Biochemist: The starting design is an 89-residue minibinder against ribosomal-protein-L7/L12-serine acetyltransferase from an unclassified Lactobacillus.

The target sequence is MDSAIELFEIFVQEDLFLRLATPSDAPALFKVLAENRAYLAQNLPWVNNYSEADLKAFLTEAQAAFYRGAIFEYLIVKSHKIIGIVELNDVNANERSGEIGYWLAEKFTGHGIATQSVKALVAVLSRAAGVHRFVIRTDPNNLASQQVAKNAGFIYEGIRREDHFTLNKFSDSAVYYYLAQNKNQP

The binder starts as MSERIRELLRKLAGKLYEKLREAVDEGDEDDVLDDEEARAALEEALEEFYEEDPDITPEEFEELKEEFYEMYESFVEEFKERFKKRKKR

Structure prediction before any mutation:
Amino acid sequence: MDSAIELFEIFVQEDLFLRLATPSDAPALFKVLAENRAYLAQNLPWVNNYSEADLKAFLTEAQAAFYRGAIFEYLIVKSHKIIGIVELNDVNANERSGEIGYWLAEKFTGHGIATQSVKALVAVLSRAAGVHRFVIRTDPNNLASQQVAKNAGFIYEGIRREDHFTLNKFSDSAVYYYLAQNKNQP
Amino acid sequence: MSERIRELLRKLAGKLYEKLREAVDEGDEDDVLDDEEARAALEEALEEFYEEDPDITPEEFEELKEEFYEMYESFVEEFKERFKKRKKR
């Protein structure tokens, strides 16, 4: 069996690691989300009406899904404080694929934290969870998110036309992918 | 190993991780996890796991414990290493 602890705690760098989220983390994580609601809502409209109860319900479902290998939800922890999340969702075990999502508190953006967190997640989940294809989808106008994908070594694949239906509007997605290199490692 | 056993091992590992985290003071630079604390964390994790899974049989649980004991020492040693690294020594 692969090392089980690496799925619960992922080292990123000095003073920065990822910890698997549990339902008991909902109050602390929600406080960060609520303090950053207006900022986060600019690219994540669902945040506008998201309650602590919604977050706890999601973390409860994510915990059950983690046992099945279907969702991997991590808190980003810097200097002992929760500052955001990074996750792999929509995991398809037969295709060995999944989609990465993340968000950070505003004051921690622009310092490479999202990029390093994505890279660490990919490295561990490719080895310990057998995921081969990782995808980042983002608004074509969200240049910061596209830059995170590029800096994390993801490759631009194209535009998925009218990929999202939100707020009575269809929106495109810019699609980036990363393919695990496990079988090519010495 | 079946999908069910893999899921159960993940649950048990999660319980152990939580108990190990409860056993240390992450804000104390000098705190360390000793063997007695680690064994207590394991016992609590096993007890909680068994109480929380309404479908696991005693026979399944004994099989699961045997598999987990083979990895327990490695799990705890890795926890100690990671805990030490986060304290910036």
């Amino acid at each position: 069996m692969d090392s089980a602890i690496e799925l619960f705690e992922i080292f990123v760098q000095e003073d920065l690691f990822l910890r698997l989220a549990t339902p008991s983390d909902a109050p602390a994580l929600f406080k960060v989300l609520a303090e950053n609601r207006a900022y986060l809502a600019q690219n994540l409209p669902w945040v506008n009406n998201y309650s602590e109860a919604d977050l706890k319900a999601f973390l409860t479902e994510a915990q059950a899904a983690f046992y099945r290998g279907a969702i991997f939800e991590y808190l980003i922890v810097k200097s002992h404080k929760i500052i955001g999340i990074v996750e792999l969702n929509d995991v398809n075990a037969n295709e060995r694929s999944g989609e990465i999502g993340y968000w950070l508190a505003e004051k921690f953006t622009g310092h490479g934290i999202a990029t390093q967190s994505v890279k660490a997640l990919v490295a561990v989940l490719s080895r310990a969870a057998g995921v081969h294809r990782f995808v980042i989808r983002t608004d074509p106008n969200n240049l910061a998110s596209q830059q995170v994908a590029k800096n994390a070594g993801f490759i631009y694949e194209g535009i998925r036309r009218e990929d999202h239906f939100t707020l009575n509007k269809f929106s495109d997605s810019a699609v980036y992918y990363y393919l695990a290199q496990n079988k090519n490692q010495p | 190993m079946s999908e069910r056993i893999r899921e159960l091992l993940r649950k048990l590992a999660g319980k152990l991780y939580e108990k190990l985290r409860e056993a240390v003071d992450e804000g104390d630079e000098d705190d360390v996890l000793d063997d007695e604390e680690a064994r207590a964390a394991l016992e609590e994790a096993l007890e909680e796991f068994y109480e929380e899974d309404p479908d696991i049989t005693p026979e399944e649980f004994e099989e699961l414990k045997e598999e987990f004991y083979e990895m327990y020492e490695s799990f705890v040693e890795e926890f100690k290493e990671r805990f030490k690294k986060r304290k910036k020594r």

How does it sit?

Structural biologist: Every structure and binding outcome here is computed, not measured. The binder uses helices 1 and 3. On helix 1, Arg10 lies against target Phe66 and Tyr67, Ala13 meets target Phe8, and Tyr17 spans target Ile5, Phe8, Glu9 and Arg19. On helix 3, Phe75, Glu78, Phe79 and Arg82 gather around target Ile5, while Arg86 forms a salt bridge with target Glu9. This is our baseline, and any mutant that beats the baseline takes its place.

Biochemist: What does glutamate in place of binder Arg82 do?

Structural biologist: Arg82 touches target Ile5 and Glu9, hydrogen bonding to the latter's backbone. The mutant is inferior by the score. Glu82 keeps only the Ile5 contact, and the binder shifts, gaining some contacts and losing others. An acid near target Glu9 is probably repelled.

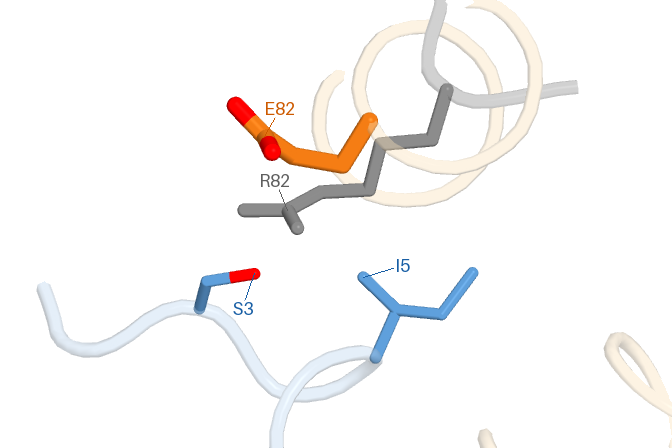
Glutamate (orange) in place of Arg82 (gray) near target Ser3 and Ile5 (blue), with the old binder laid onto the new pose. Dashes in these pictures mark polar contacts in a single prediction; some don't hold up in repeat predictions, and the text doesn't count them.

Biochemist: And glutamate in place of Arg10, with lysine in place of Gly14?

Structural biologist: Arg10 contacts target Phe66 and Tyr67 and hydrogen bonds to the Phe66 backbone; Gly14, a turn along helix 1, grazes target Phe8. By the score, this mutant is far inferior. It has no reliable predicted placement. Charge reversal, crowding at position 14 or both could be responsible.

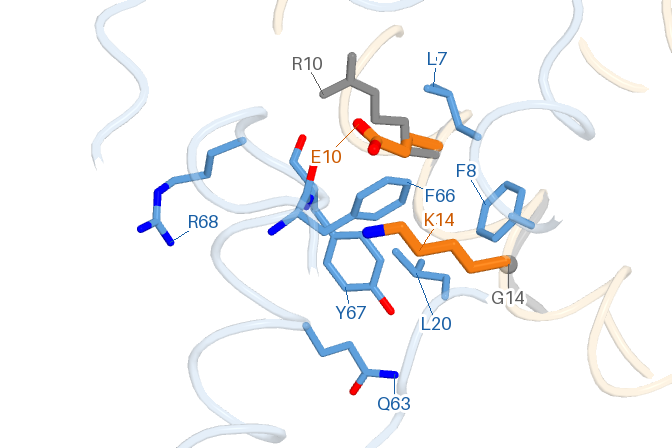
Glu10 and Lys14 laid onto the earlier pose, near target Phe8, Phe66 and Tyr67.

Biochemist: What about lysine in place of Arg10 and serine in place of Ala13?

Structural biologist: Arg10 has those same partners, and Ala13 rests on target Phe8. The mutant is about level with the baseline. Lys10 still meets both target rings without the backbone hydrogen bond, and Ser13 still meets Phe8. That bond therefore seems dispensable, at least with a long, positive side chain present.

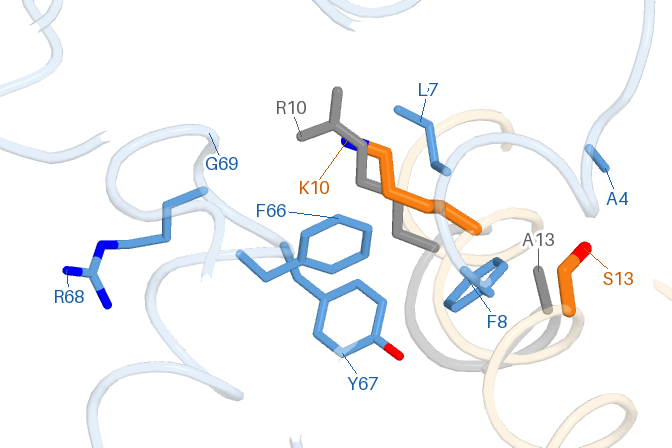
Lys10 and Ser13 replacing arginine and alanine, near target Phe8, Phe66 and Tyr67.

Biochemist: Suppose we have leucine in place of Glu43 and alanine in place of Glu59.

Structural biologist: These glutamates, on helices 2 and 3 respectively, make no lasting contact with the target. The mutant is superior by the score, so both replacements enter the baseline. Neither new residue engages the target, and the contacts leave the gain unexplained. Reduced negative charge might help, but neither replacement can be credited alone.

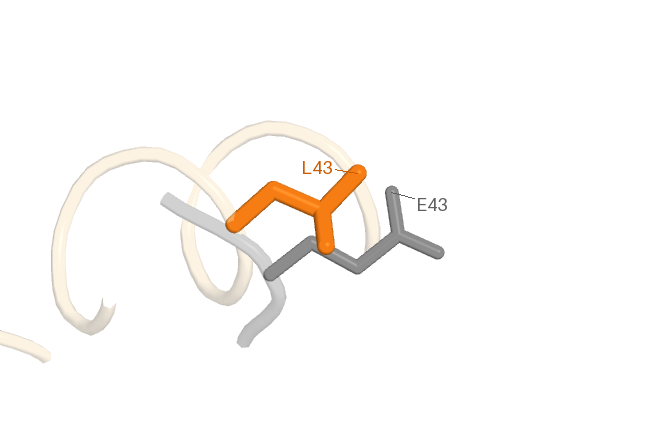
Leucine in place of Glu43, with no target residue close enough to draw.

Biochemist: How about alanine in place of Gly14, plus glutamate in place of Tyr17?

Structural biologist: Gly14 only brushes target Phe8, whereas Tyr17 covers target Ile5, Phe8, Glu9 and Arg19 and hydrogen bonds to Glu9. The result is far inferior by the score, with no dependable binding arrangement. Trading a broad ring for an acid beside target Glu9 is a plausible cause, though the added methyl at position 14 may contribute.

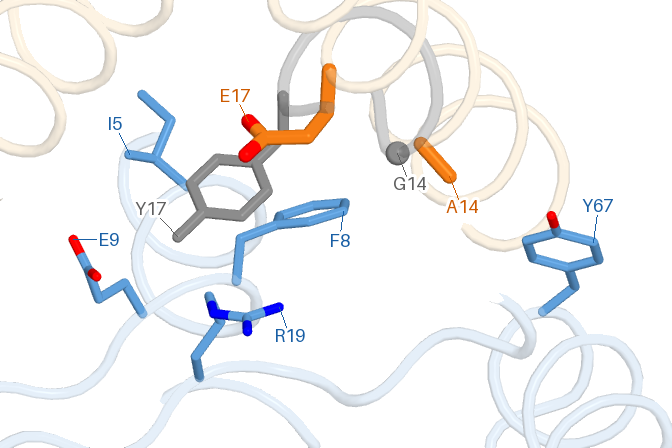
Glu17 and Ala14 replacing tyrosine and glycine, near target Ile5, Phe8, Glu9 and Arg19.

Biochemist: And threonine in place of Ser74?

Structural biologist: Ser74, on helix 3, has no consistent partner on the target. The score is essentially unchanged, so serine stays. Threonine finds no partner either, which probably explains why its extra methyl matters little.

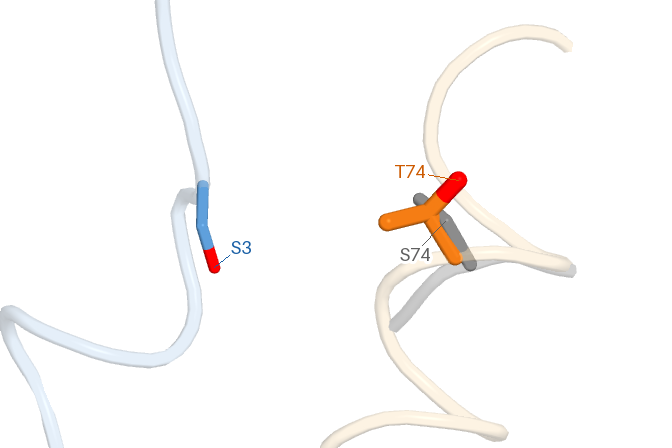
Threonine in place of Ser74, near target Ser3.

Biochemist: What happens with leucine in place of Ala13?

Structural biologist: Ala13 offers target Phe8 just a methyl group. Leucine is superior by the score and joins Leu43 and Ala59 in the baseline. Its partner is still Phe8, so the likely benefit is fuller hydrophobic coverage of the same ring.

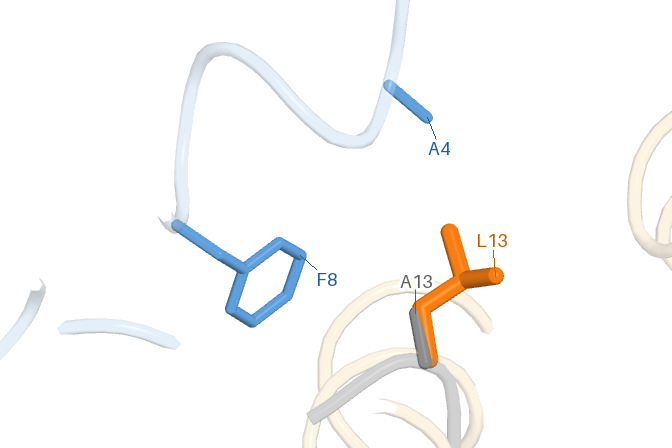
Leucine in place of Ala13, near target Ala4 and Phe8.

Biochemist: And leucine in place of Glu18?

Structural biologist: In this baseline, Glu18 on helix 1 rests against Thr22 in a target loop. This replacement is inferior by the score. Leu18 scarcely reaches Thr22. Elsewhere, binder Arg10 gains a hydrogen bond to the target Tyr67 backbone, while binder Arg82 loses the salt bridge it makes with target Glu9 in the baseline. Leucine may be left exposed with little to pack against.

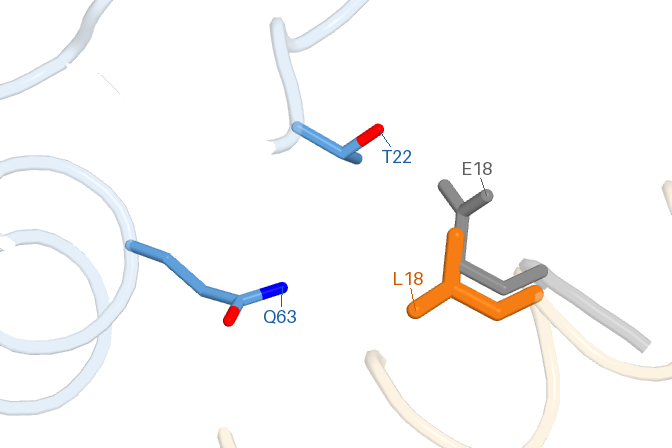
Leucine in place of Glu18, near target Thr22 and Gln63.

Biochemist: How does glutamine in place of Met71 fare?

Structural biologist: Met71, on helix 3, skims target Ala4. Mutant and baseline are roughly tied, and methionine remains. Glutamine makes the same glancing contact, suggesting that little depends on a hydrophobic side chain here.

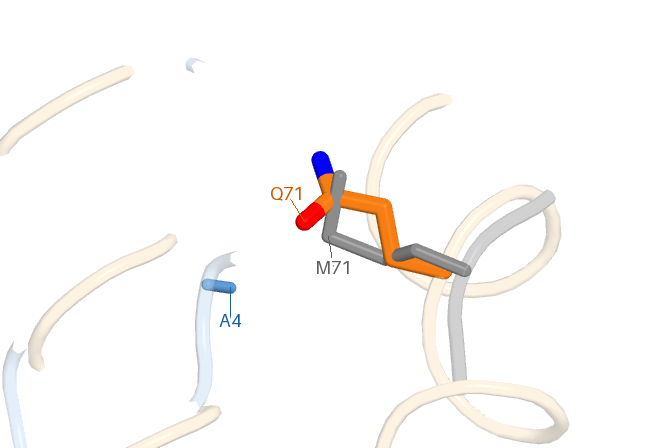
Glutamine in place of Met71, near target Ala4.

Biochemist: What about alanine in place of Glu7?

Structural biologist: Glu7, on helix 1, leans on target Tyr67. The score hardly moves, and the baseline stands. Alanine keeps that contact, so the carboxylate seems unnecessary. The salt bridge from binder Arg82 to target Glu9 disappears here too, so its loss alone probably does not explain the Leu18 result.

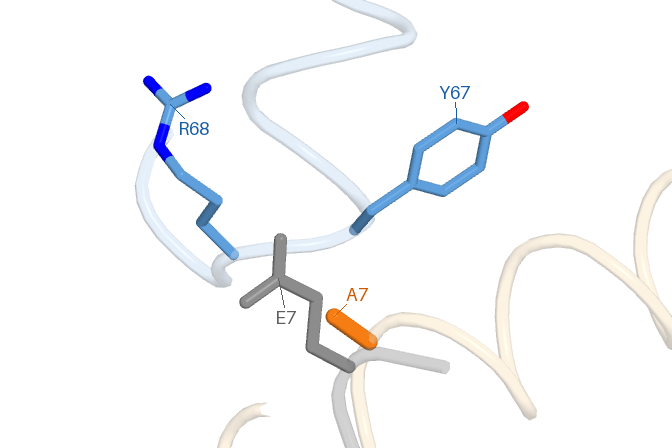
Alanine in place of Glu7, near target Tyr67 and Arg68.

Biochemist: Take histidine in place of Gly14, together with threonine in place of Glu78.

Structural biologist: Gly14 lightly touches target Phe8, and Glu78 lies against target Ile5. The pair is inferior by the score. His14 reaches target Phe8, Leu20 and Tyr67, hydrogen bonding to the tyrosine, and Thr78 keeps Ile5. However, binder Glu18 leaves target Thr22, and binder Arg82 loses target Ile5 and its salt bridge to Glu9. Bulk at position 14 may disturb the wider fit, although Thr78 could share the blame.

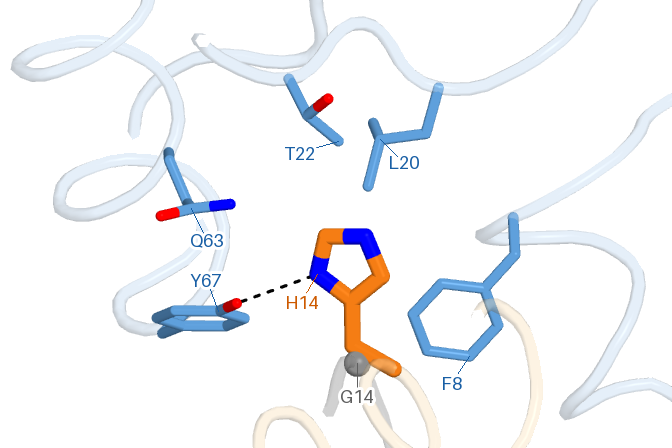
Histidine in place of Gly14, near target Phe8, Leu20 and Tyr67.

Biochemist: And tyrosine in place of Phe79?

Structural biologist: Phe79 belongs to the helix 3 cluster around target Ile5. The mutant scores about the same and is not carried forward. Tyrosine also sits against Ile5, so the shared ring presumably does the work.

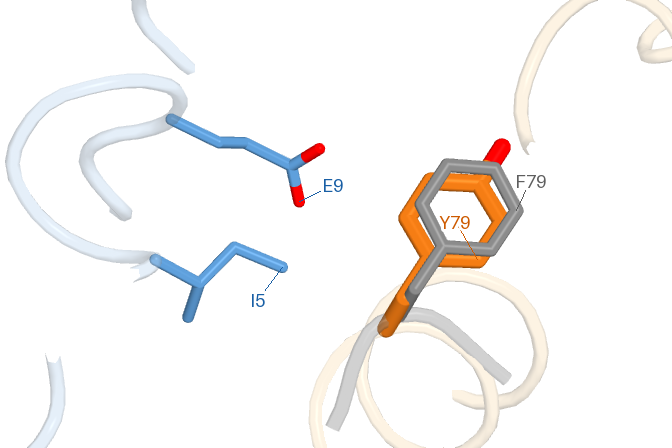
Tyrosine in place of Phe79, near target Ile5 and Glu9.

Biochemist: What comes of histidine in place of Arg6 and arginine in place of Gly14?

Structural biologist: Arg6, on helix 1, has no persistent target contact, and Gly14 has only its faint one with target Phe8. By the score, the combination is far inferior. His6 stays unengaged, while Arg14 touches target Phe8, Leu20, Thr22, Gln63 and Tyr67, hydrogen bonding to target Gln63 and the Ala21 backbone. These added contacts do not explain the drop. Fitting a large, charged group there may be costly, but an effect of His6 cannot be excluded.

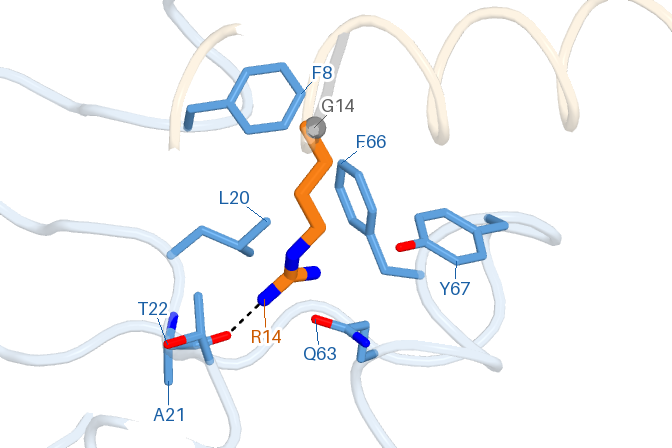
Arginine in place of Gly14, near target Phe8, Ala21, Gln63 and Tyr67.

Biochemist: How about asparagine in place of both Arg10 and Phe79?

Structural biologist: Arg10 engages target Phe66 and Tyr67, and Phe79 engages target Ile5. This mutant is far inferior by the score. Its position on the target is too uncertain to assign contacts. Short, polar side chains may undermine packing on both helices, though their effects cannot be separated.

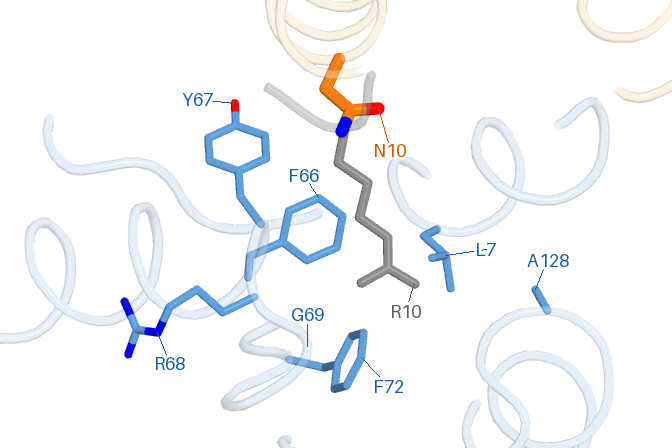
Asparagine in place of Arg10, near target Phe66 and Tyr67.

Biochemist: And arginine in place of Ala40?

Structural biologist: Ala40 sits on helix 2, outside the contact surface. The outcome is about even, so alanine stays. Arginine also makes no stable contact, probably because this position lies too far from the target.

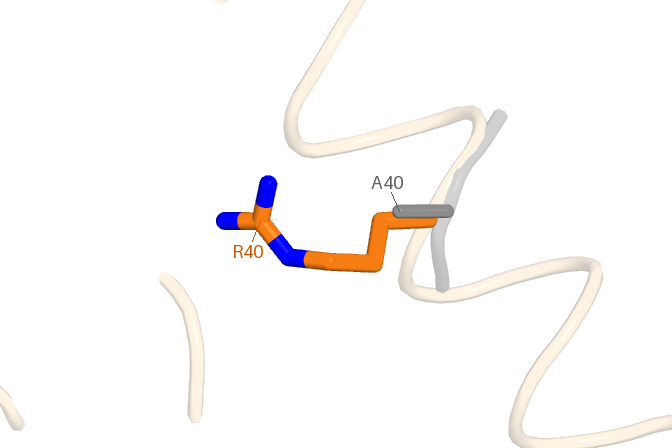
Arginine in place of Ala40, with no target residue close enough to draw.

Biochemist: What about glutamine in place of Arg10, with valine in place of Met71?

Structural biologist: Arg10 meets target Phe66 and Tyr67, while Met71 just reaches target Ala4. Against the baseline, the mutant is inferior by the score. Gln10 keeps Tyr67 but loses Phe66 entirely, Val71 has no regular contact, and binder Arg82 loses its salt bridge. Since Lys10 retains Phe66 in a mutant that holds level, losing that packing is a plausible cause, though valine may contribute.

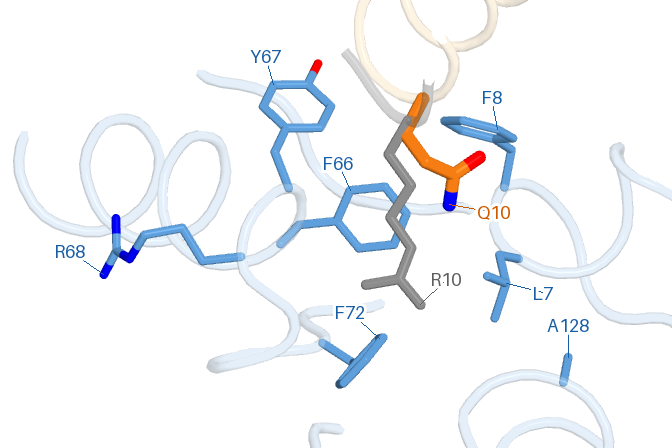
Glutamine in place of Arg10, near target Phe66 and Tyr67.

Biochemist: Which design is best overall?

Structural biologist: The one with leucine in place of Ala13, leucine in place of Glu43 and alanine in place of Glu59. It is superior to the start by the score, and its interface is predicted with confidence.

Its sequence is MSERIRELLRKLLGKLYEKLREAVDEGDEDDVLDDEEARAALLEALEEFYEEDPDITPAEFEELKEEFYEMYESFVEEFKERFKKRKKR

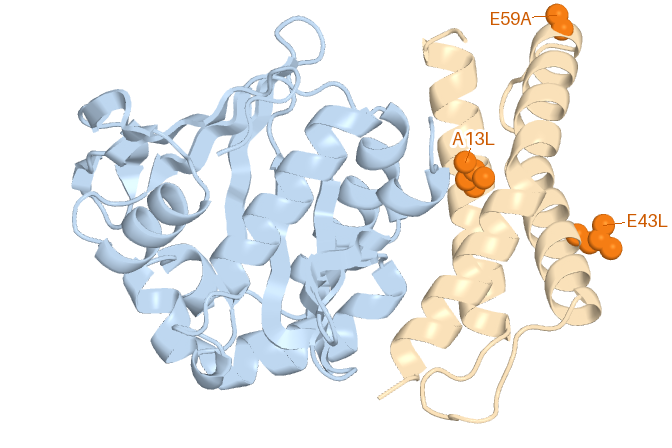
The final complex, with the target pale blue, the binder pale orange, and binder Leu13, Leu43 and Ala59 as orange spheres.

Biochemist: So what does this target want from a binder?

Structural biologist: The predictions favor hydrophobic coverage of target Ile5 and Phe8: leucine at binder position 13, Tyr17, Phe75, and phenylalanine or tyrosine at 79. They favor a long, positive side chain at binder position 10, arginine or apparently lysine, against target Phe66 and Tyr67. Target Glu9 is met by a hydrogen bond from binder Tyr17 and salt bridges from binder Arg82 and Arg86. Away from the interface, Leu43 and Ala59 are favored as a pair.

They disfavor glutamate at binder position 82 and leucine at 18. Acids at 10 or 17, amides at 10, asparagine at 79 and anything larger than glycine at 14 also look best avoided, although that evidence comes from paired replacements. As the His14 and Arg14 mutants show, added contacts need not improve predicted binding.